The target is a SMI1/KNR4 family protein from Pseudomonadota.

Target sequence: MSFIDKLIAAGLNQERPIAGISEKEILDLERKENVTLPGSYRQFLEECGRSAGLFQRDADFFYPAIRKLKEELKEMLKEERLEFDLPRNAFVFGAYQGCQYCLFFCDGNDDPPVYLITDAGGAAVKISENFSGYVEKAICEYRGAFMRVNAIGLEG

Starting design, a 73-residue minibinder: MSKSRDEVIAELRRLVAQVLARFGRRPPERPIKAGTIERFSVIADESRKLTPEERQVLKRELRAFFREHPELL

Everything said here about structure and binding comes out of a computer model; none of it has been measured at the bench.

The first mutant carries R67D, on helix 3 of the binder, and it comes out behind the starting design in the prediction. In that baseline, Arg67 forms a salt bridge with the target's Glu80. Asp67 reverses the charge, and the model no longer finds a dependable placement for the binder. The likely reason is that two acids now face each other where an opposite pair used to sit. The baseline stays as it was.

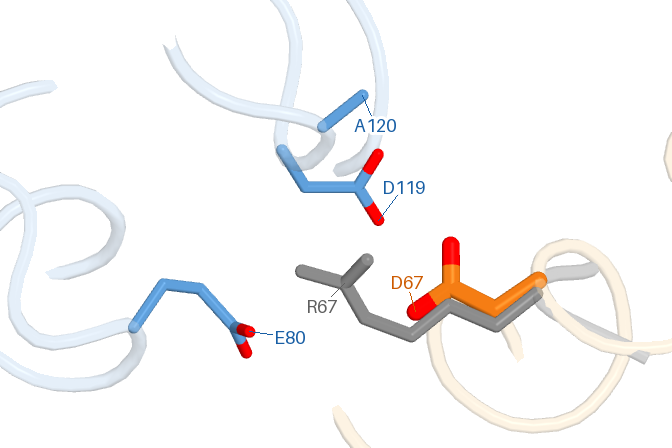
R67D laid onto the earlier pose, with the old side chain in gray, the new one in orange, and the target's Glu80, Asp119 and Ala120 in blue. Each close-up shows one of several predicted models, with close polar atoms joined by dashes; the discussion ignores those that don't recur across predictions.

Next comes E38K, on helix 2, and this mutant too comes out behind in the prediction. Glu38 makes only slight contact with the target's Val149 in the baseline, yet with Lys38 the model loses its grip on how the two proteins fit together. So small a contact doesn't explain the drop, and we should leave the cause open. The starting design remains the baseline.

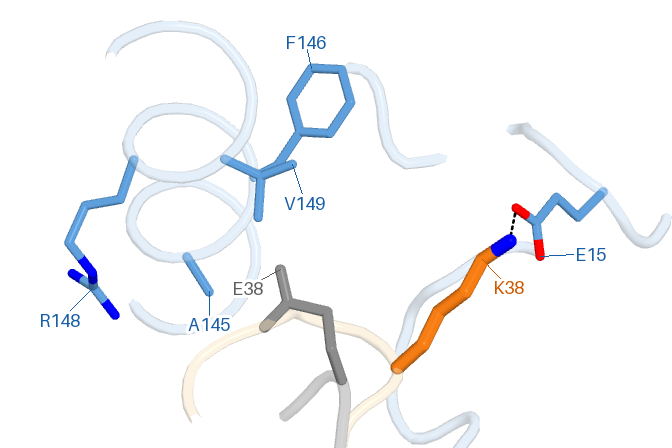
E38K, shown with the target's Glu15, Ala145, Phe146, Arg148 and Val149.

Now Q56E, on helix 3. In the prediction it comes out ahead, and it becomes the new baseline. Gln56 lies lightly against the target's Glu75 and Glu79, and Glu56 puts a negative charge near Glu75, which looks unfavorable on its face. Elsewhere the changes are mixed. Binder residues Lys59 and Leu62 now pack on Gln97, and Ile37 reaches Glu141, while Arg63 gives up its salt bridge with Glu80 and its packing on Cys99. Arg48 also loses a hydrogen bond to the backbone of Ala59. The contacts don't tell us why the balance is favorable.

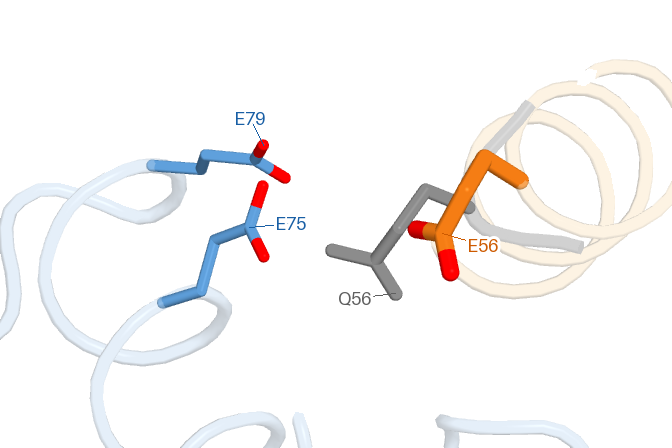
Q56E, shown with the target's Glu75 and Glu79.

On that new baseline, one mutant takes three substitutions together: I37L and E38V on helix 2, and R60V on helix 3. It comes out far behind in the prediction, and the baseline holds. Before the change, Ile37 packs on the target's Glu141, Tyr142 and Ala145. Glu38 packs on Ala145 and Val149 and pairs with Arg148, and Arg60 pairs with Glu79. With all three replaced, no reliable pose remains. Two of the substitutions remove a charged partner from a salt bridge, which may well contribute, but this mutant can't divide the blame.

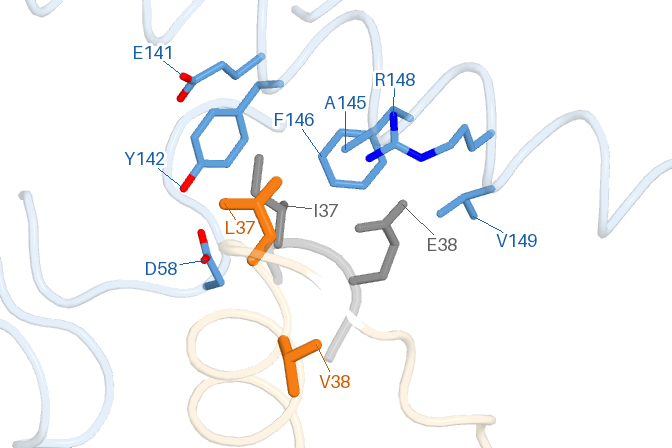
I37L and E38V laid onto the earlier pose, with the target's Asp58, Glu141, Tyr142, Ala145, Phe146, Arg148 and Val149.

D45E, on helix 2, keeps the charge and lengthens the side chain. It comes out behind in the prediction, so Asp45 stays. In the baseline, Asp45 forms a salt bridge with the target's Arg57; Glu45 holds no lasting contact with the target at all. Since the charge is the same, the extra length is the probable culprit.

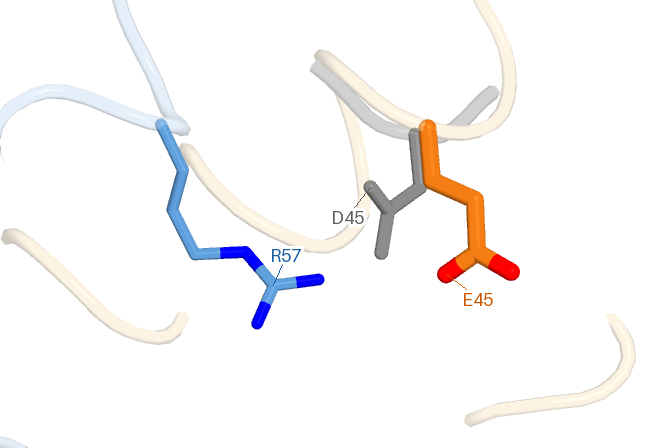
D45E, shown with the target's Arg57.

Then R30L, in the loop before helix 2. This substitution comes out ahead in the prediction and is carried forward. Arg30 sits close to the target's Arg57, positive beside positive. Leu30 makes no lasting contact of its own, so the benefit probably comes from removing that repulsion. Nearby, Ser41 now packs on Asp58, and Arg48 regains its hydrogen bond to the backbone of Ala59 and is no longer crowded against Arg57. Lys59 gives up its packing on Gln97.

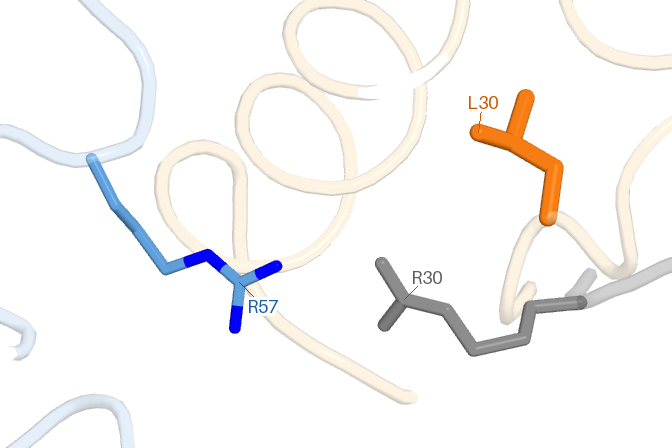
R30L, shown with the target's Arg57.

K59H, on helix 3, comes out level with the baseline in the prediction, so it isn't adopted. Lys59 pairs with the target's Glu72 and packs on Gly98. His59 gives up the salt bridge and packs on both Gln97 and Gly98. The whole pose shifts a little as well: binder residue Arg55 picks up salt bridges with Asp60 and Glu72, and Arg48 pairs with Asp60. Against that, Glu38 loses Val149, Ser41 loses Asp58, and Arg48 loses its hydrogen bond to the backbone of Arg57. Arg55 taking over the pairing with Glu72 may be what offsets the missing lysine.

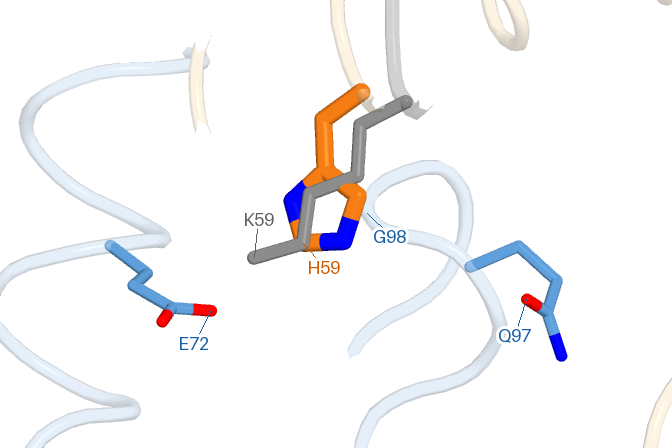
K59H, shown with the target's Glu72, Gln97 and Gly98.

With Lys59 still in place, F40L on helix 2 comes out behind in the prediction, and the baseline keeps Phe40. That phenylalanine packs on the target's Asp58 and Tyr96. Leu40 keeps Asp58, swaps Tyr96 for Gln97, and its own backbone forms a hydrogen bond with Gln97. Ile37 also gains Phe146. On paper that is a fair exchange, but losing the contact between two aromatic rings may cost more than the new contacts return.

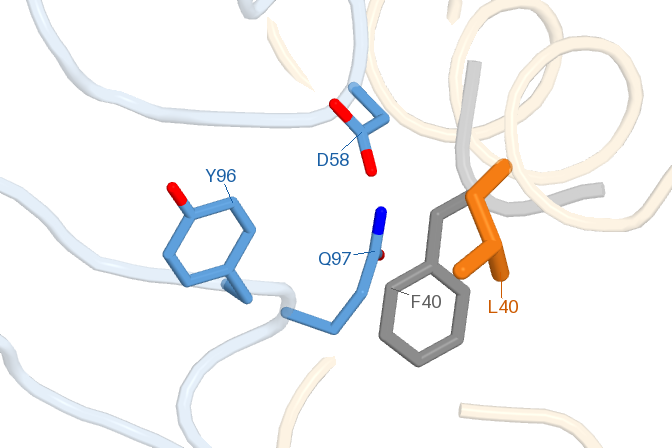
F40L, shown with the target's Asp58, Tyr96 and Gln97.

The next mutant combines F40L with K59H and adds A64K, also on helix 3. Together they come out ahead in the prediction, and all three enter the baseline. Leu40 again makes the backbone hydrogen bond with the target's Gln97, and His59 packs on Gln97 and Gly98. Lys64, like Ala64 before it, has no lasting contact with the target. The pose shifts: Ile37 now packs on Asp58 and Phe146 but leaves Ala145, while Ser41 trades its packing on Asp58 for a hydrogen bond to the backbone of Arg57. Glu38 lets go of Val149. We have seen F40L fall behind alone and K59H draw level alone, so either the substitutions help one another or A64K brings the gain. Without A64K on its own, we can't say which.

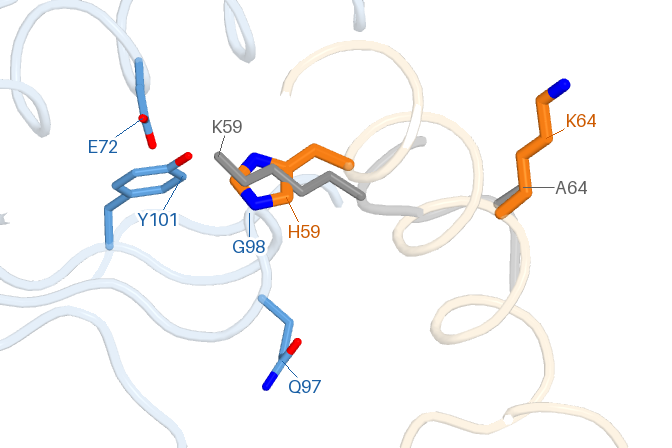
K59H and A64K, shown with the target's Glu72, Gln97, Gly98 and Tyr101.

R63Y, on helix 3, comes out far behind this baseline in the prediction and is dropped. Arg63 is a busy residue: it packs on the target's Met76, Glu80, Gly98, Cys99 and Asp119, pairs with Glu80, and hydrogen-bonds to the backbone of Gly98. With Tyr63, the model can't settle on a pose. Tyrosine is large enough to cover surface, but it has no positive charge to offer Glu80, and that is the likeliest loss.

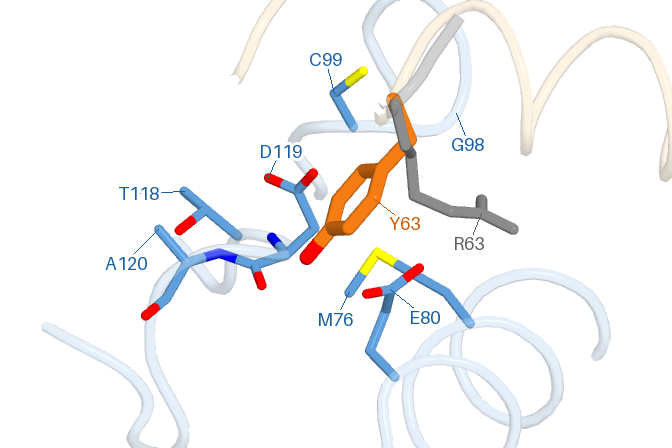
R63Y laid onto the earlier pose, with the target's Met76, Glu80, Gly98, Cys99, Thr118, Asp119 and Ala120.

A44L, on helix 2, also comes out far behind in the prediction, and Ala44 is kept. Ala44 packs on the target's Asp58. Leucine is bulkier at the same spot, and the predicted pose falls apart. Most simply, there seems to be little room between the helix and the target here, and an acidic neighbor gives a greasy side chain little in return.

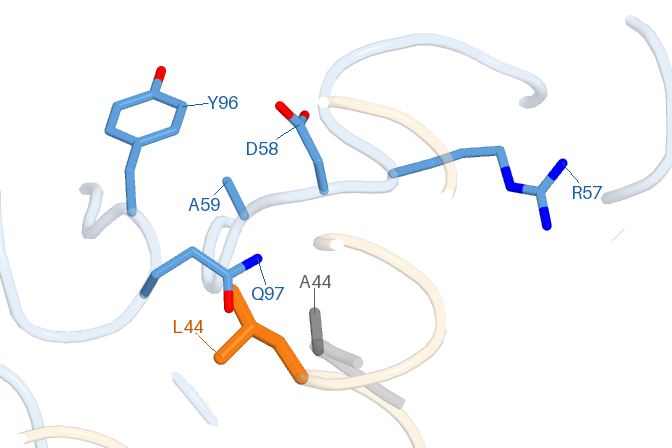
A44L laid onto the earlier pose, with the target's Arg57, Asp58, Ala59, Tyr96 and Gln97.

Another triple follows: L40E on helix 2, with R55H and R63I on helix 3. It comes out far behind in the prediction, and the baseline is unchanged. Leu40 holds Gln97 through its backbone, Arg55 pairs with the target's Asp60 and Glu72, and Arg63 has the many contacts we have just met. None of this survives in a trustworthy pose. R63I removes the charge facing Glu80, as R63Y did, so it could be enough by itself, but the shares of the other two remain unknown.

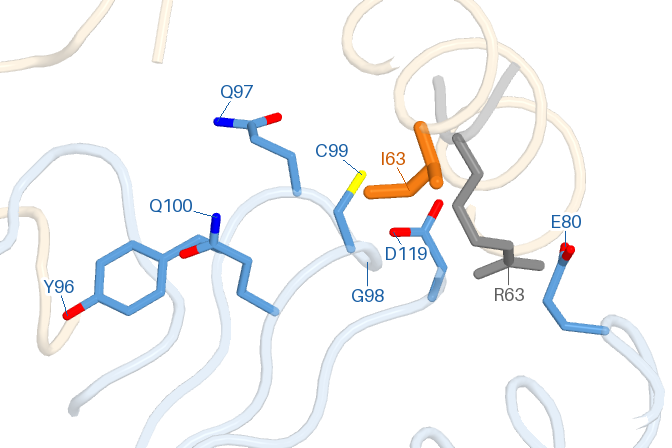
R63I laid onto the earlier pose, with the target's Glu80, Tyr96, Gln97, Gly98, Cys99, Gln100 and Asp119.

R60Y, on helix 3, stands alone this time and comes out far behind in the prediction. Arg60 stays. It packs on the target's Glu79, and with Tyr60 no firm pose emerges. An uncharged ring is probably a poor substitute for a positive side chain beside that acid.

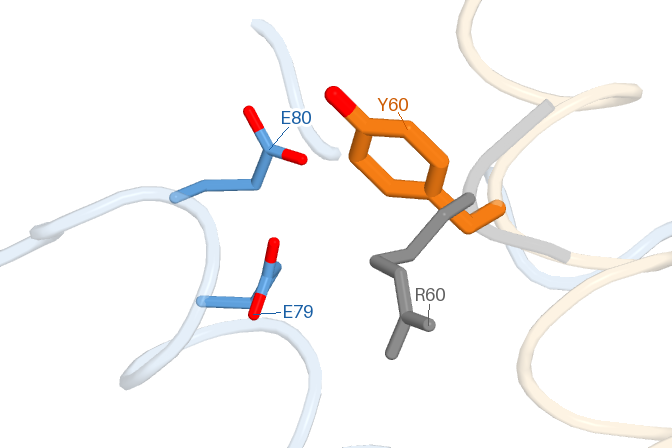
R60Y laid onto the earlier pose, with the target's Glu79 and Glu80.

L40P, in the middle of helix 2, comes out far behind in the prediction, leaving Leu40 in the baseline. Leu40's backbone hydrogen-bonds with the target's Gln97, and the mutant has no convincing pose in which to keep that bond. Proline commonly disrupts a helix, which is reason enough to expect trouble here.

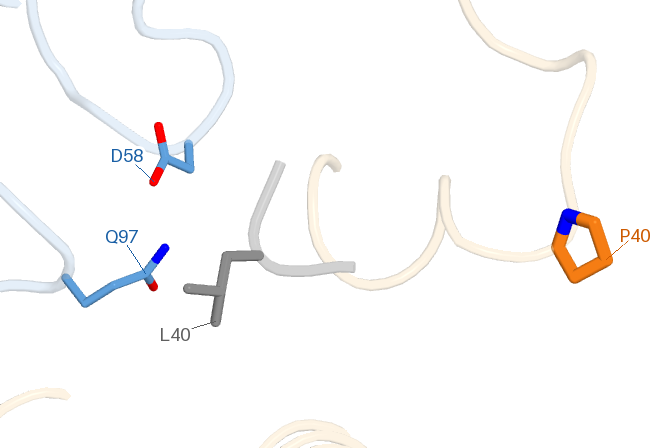
L40P laid onto the earlier pose, with the target's Asp58 and Gln97.

Three arginines go at once in the mutant with R48E on helix 2 and R55W and R63S on helix 3. It comes out far behind in the prediction and isn't kept. Arg48 pairs with the target's Asp60 and hydrogen-bonds to the backbone of Ala59, Arg55 pairs with Asp60 and Glu72, and Arg63 pairs with Glu80. All three positive charges disappear, one of them reversed, opposite acidic residues. That plausibly explains the collapse as a whole, without telling us how much each substitution costs.

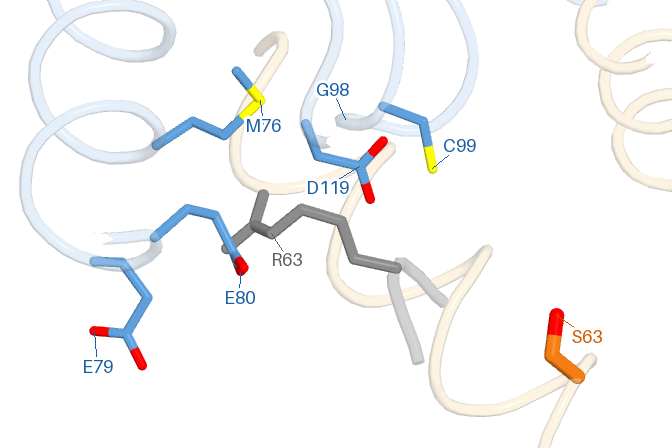
R63S laid onto the earlier pose, with the target's Met76, Glu79, Glu80, Gly98, Cys99 and Asp119.

We return to helix 3 with R67P, which comes out far behind in the prediction. Arg67 remains. In this baseline it pairs with both Glu80 and Asp119 of the target. Proline removes the charge and may also disturb the helix, and the model finds no pose to rely on.

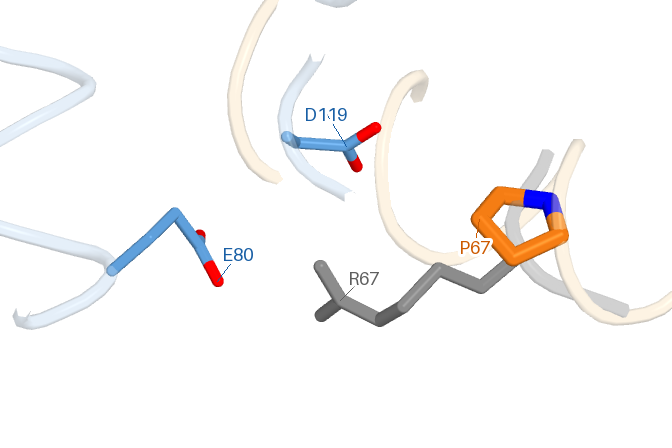
R67P laid onto the earlier pose, with the target's Glu80 and Asp119.

R26E, in the loop after helix 1, comes out ahead in the prediction and joins the baseline. Neither Arg26 nor Glu26 holds a lasting contact with the target, so the contacts offer no explanation for the gain.

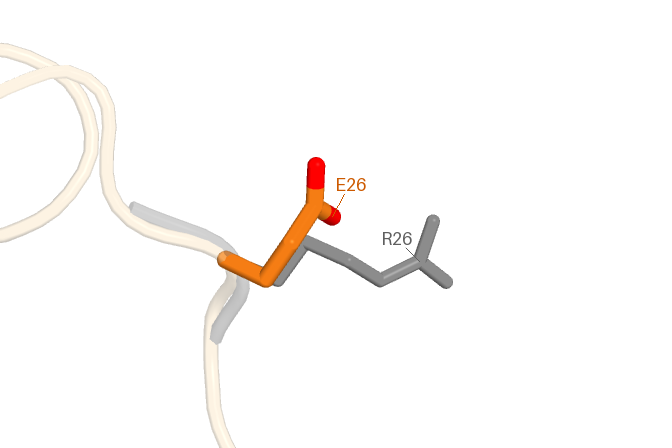
R26E, with no target residue close enough to be drawn.

I37L, already met inside a triple, is now tested alone on helix 2. It comes out behind in the prediction, and Ile37 stays. Ile37 packs on the target's Asp58, Tyr142 and Phe146; Leu37 keeps the first two and loses Phe146. Both side chains are greasy and similar in size, so the difference probably lies in shape, with isoleucine filling this spot better.

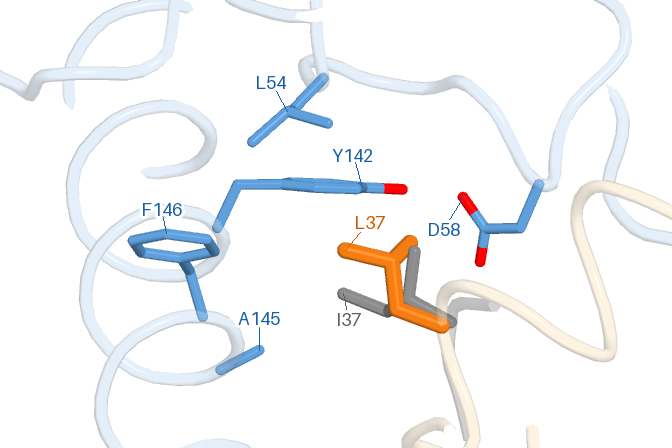
I37L, shown with the target's Leu54, Asp58, Tyr142, Ala145 and Phe146.

The next mutant joins L40T on helix 2 with R60Y and L62K on helix 3. It comes out far behind in the prediction, so the baseline stands. Leu40 packs on the target's Asp58 and Gln97 and holds Gln97 through its backbone, Arg60 pairs with Glu79, and Leu62 only brushes Gln97 and Cys99. R60Y fell far behind alone, so it may account for the result here, and L40T and L62K can't be judged separately.

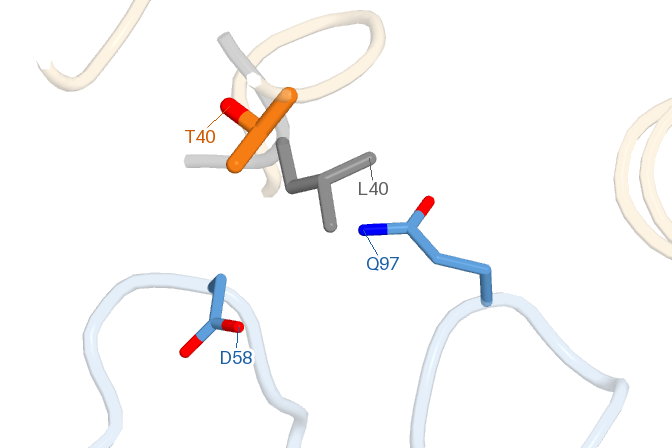
L40T laid onto the earlier pose, with the target's Asp58 and Gln97.

That was the last mutant. The best design is therefore the baseline that took in R26E, and it also carries Q56E, R30L, F40L, K59H and A64K. It comes out far ahead of the starting design in the prediction.

Final design: MSKSRDEVIAELRRLVAQVLARFGREPPELPIKAGTIERLSVIADESRKLTPEEREVLHRELRKFFREHPELL

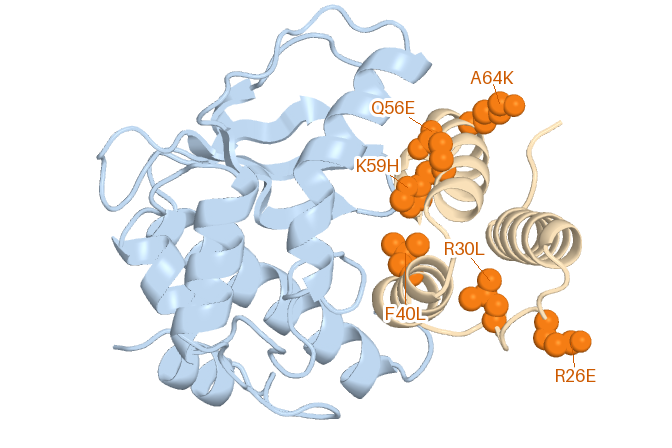
The whole final complex, with the target in pale blue, the binder in pale orange, and the side chains that differ from the start as orange spheres.

So what does this target want from a binder? Above all, the predictions favor positive charge on helix 3, facing the target's acidic residues. Arg60 meets Glu79, Arg63 meets Glu80, and Arg67 meets Glu80 and Asp119. Every replacement tried at these three positions falls behind, and each position has at least one substitution tested alone. Arg55 and Arg48, which reach Asp60, look useful too, but they were only changed in groups, so that advice is softer.

Around the target's Arg57, the predictions favor an acid of the right length, Asp45 rather than glutamate, and no positive charge at position 30. Beside Asp58, they favor a small residue at position 44. Isoleucine suits position 37, against Tyr142 and Phe146. At position 40, leucine works alongside His59 and Lys64, though phenylalanine did better before those two arrived, and proline is best avoided.

Some gains remain unexplained. Glu56 sits near target acids and Glu26 touches nothing, yet both come out ahead. Keep them as observations about this design, not as rules.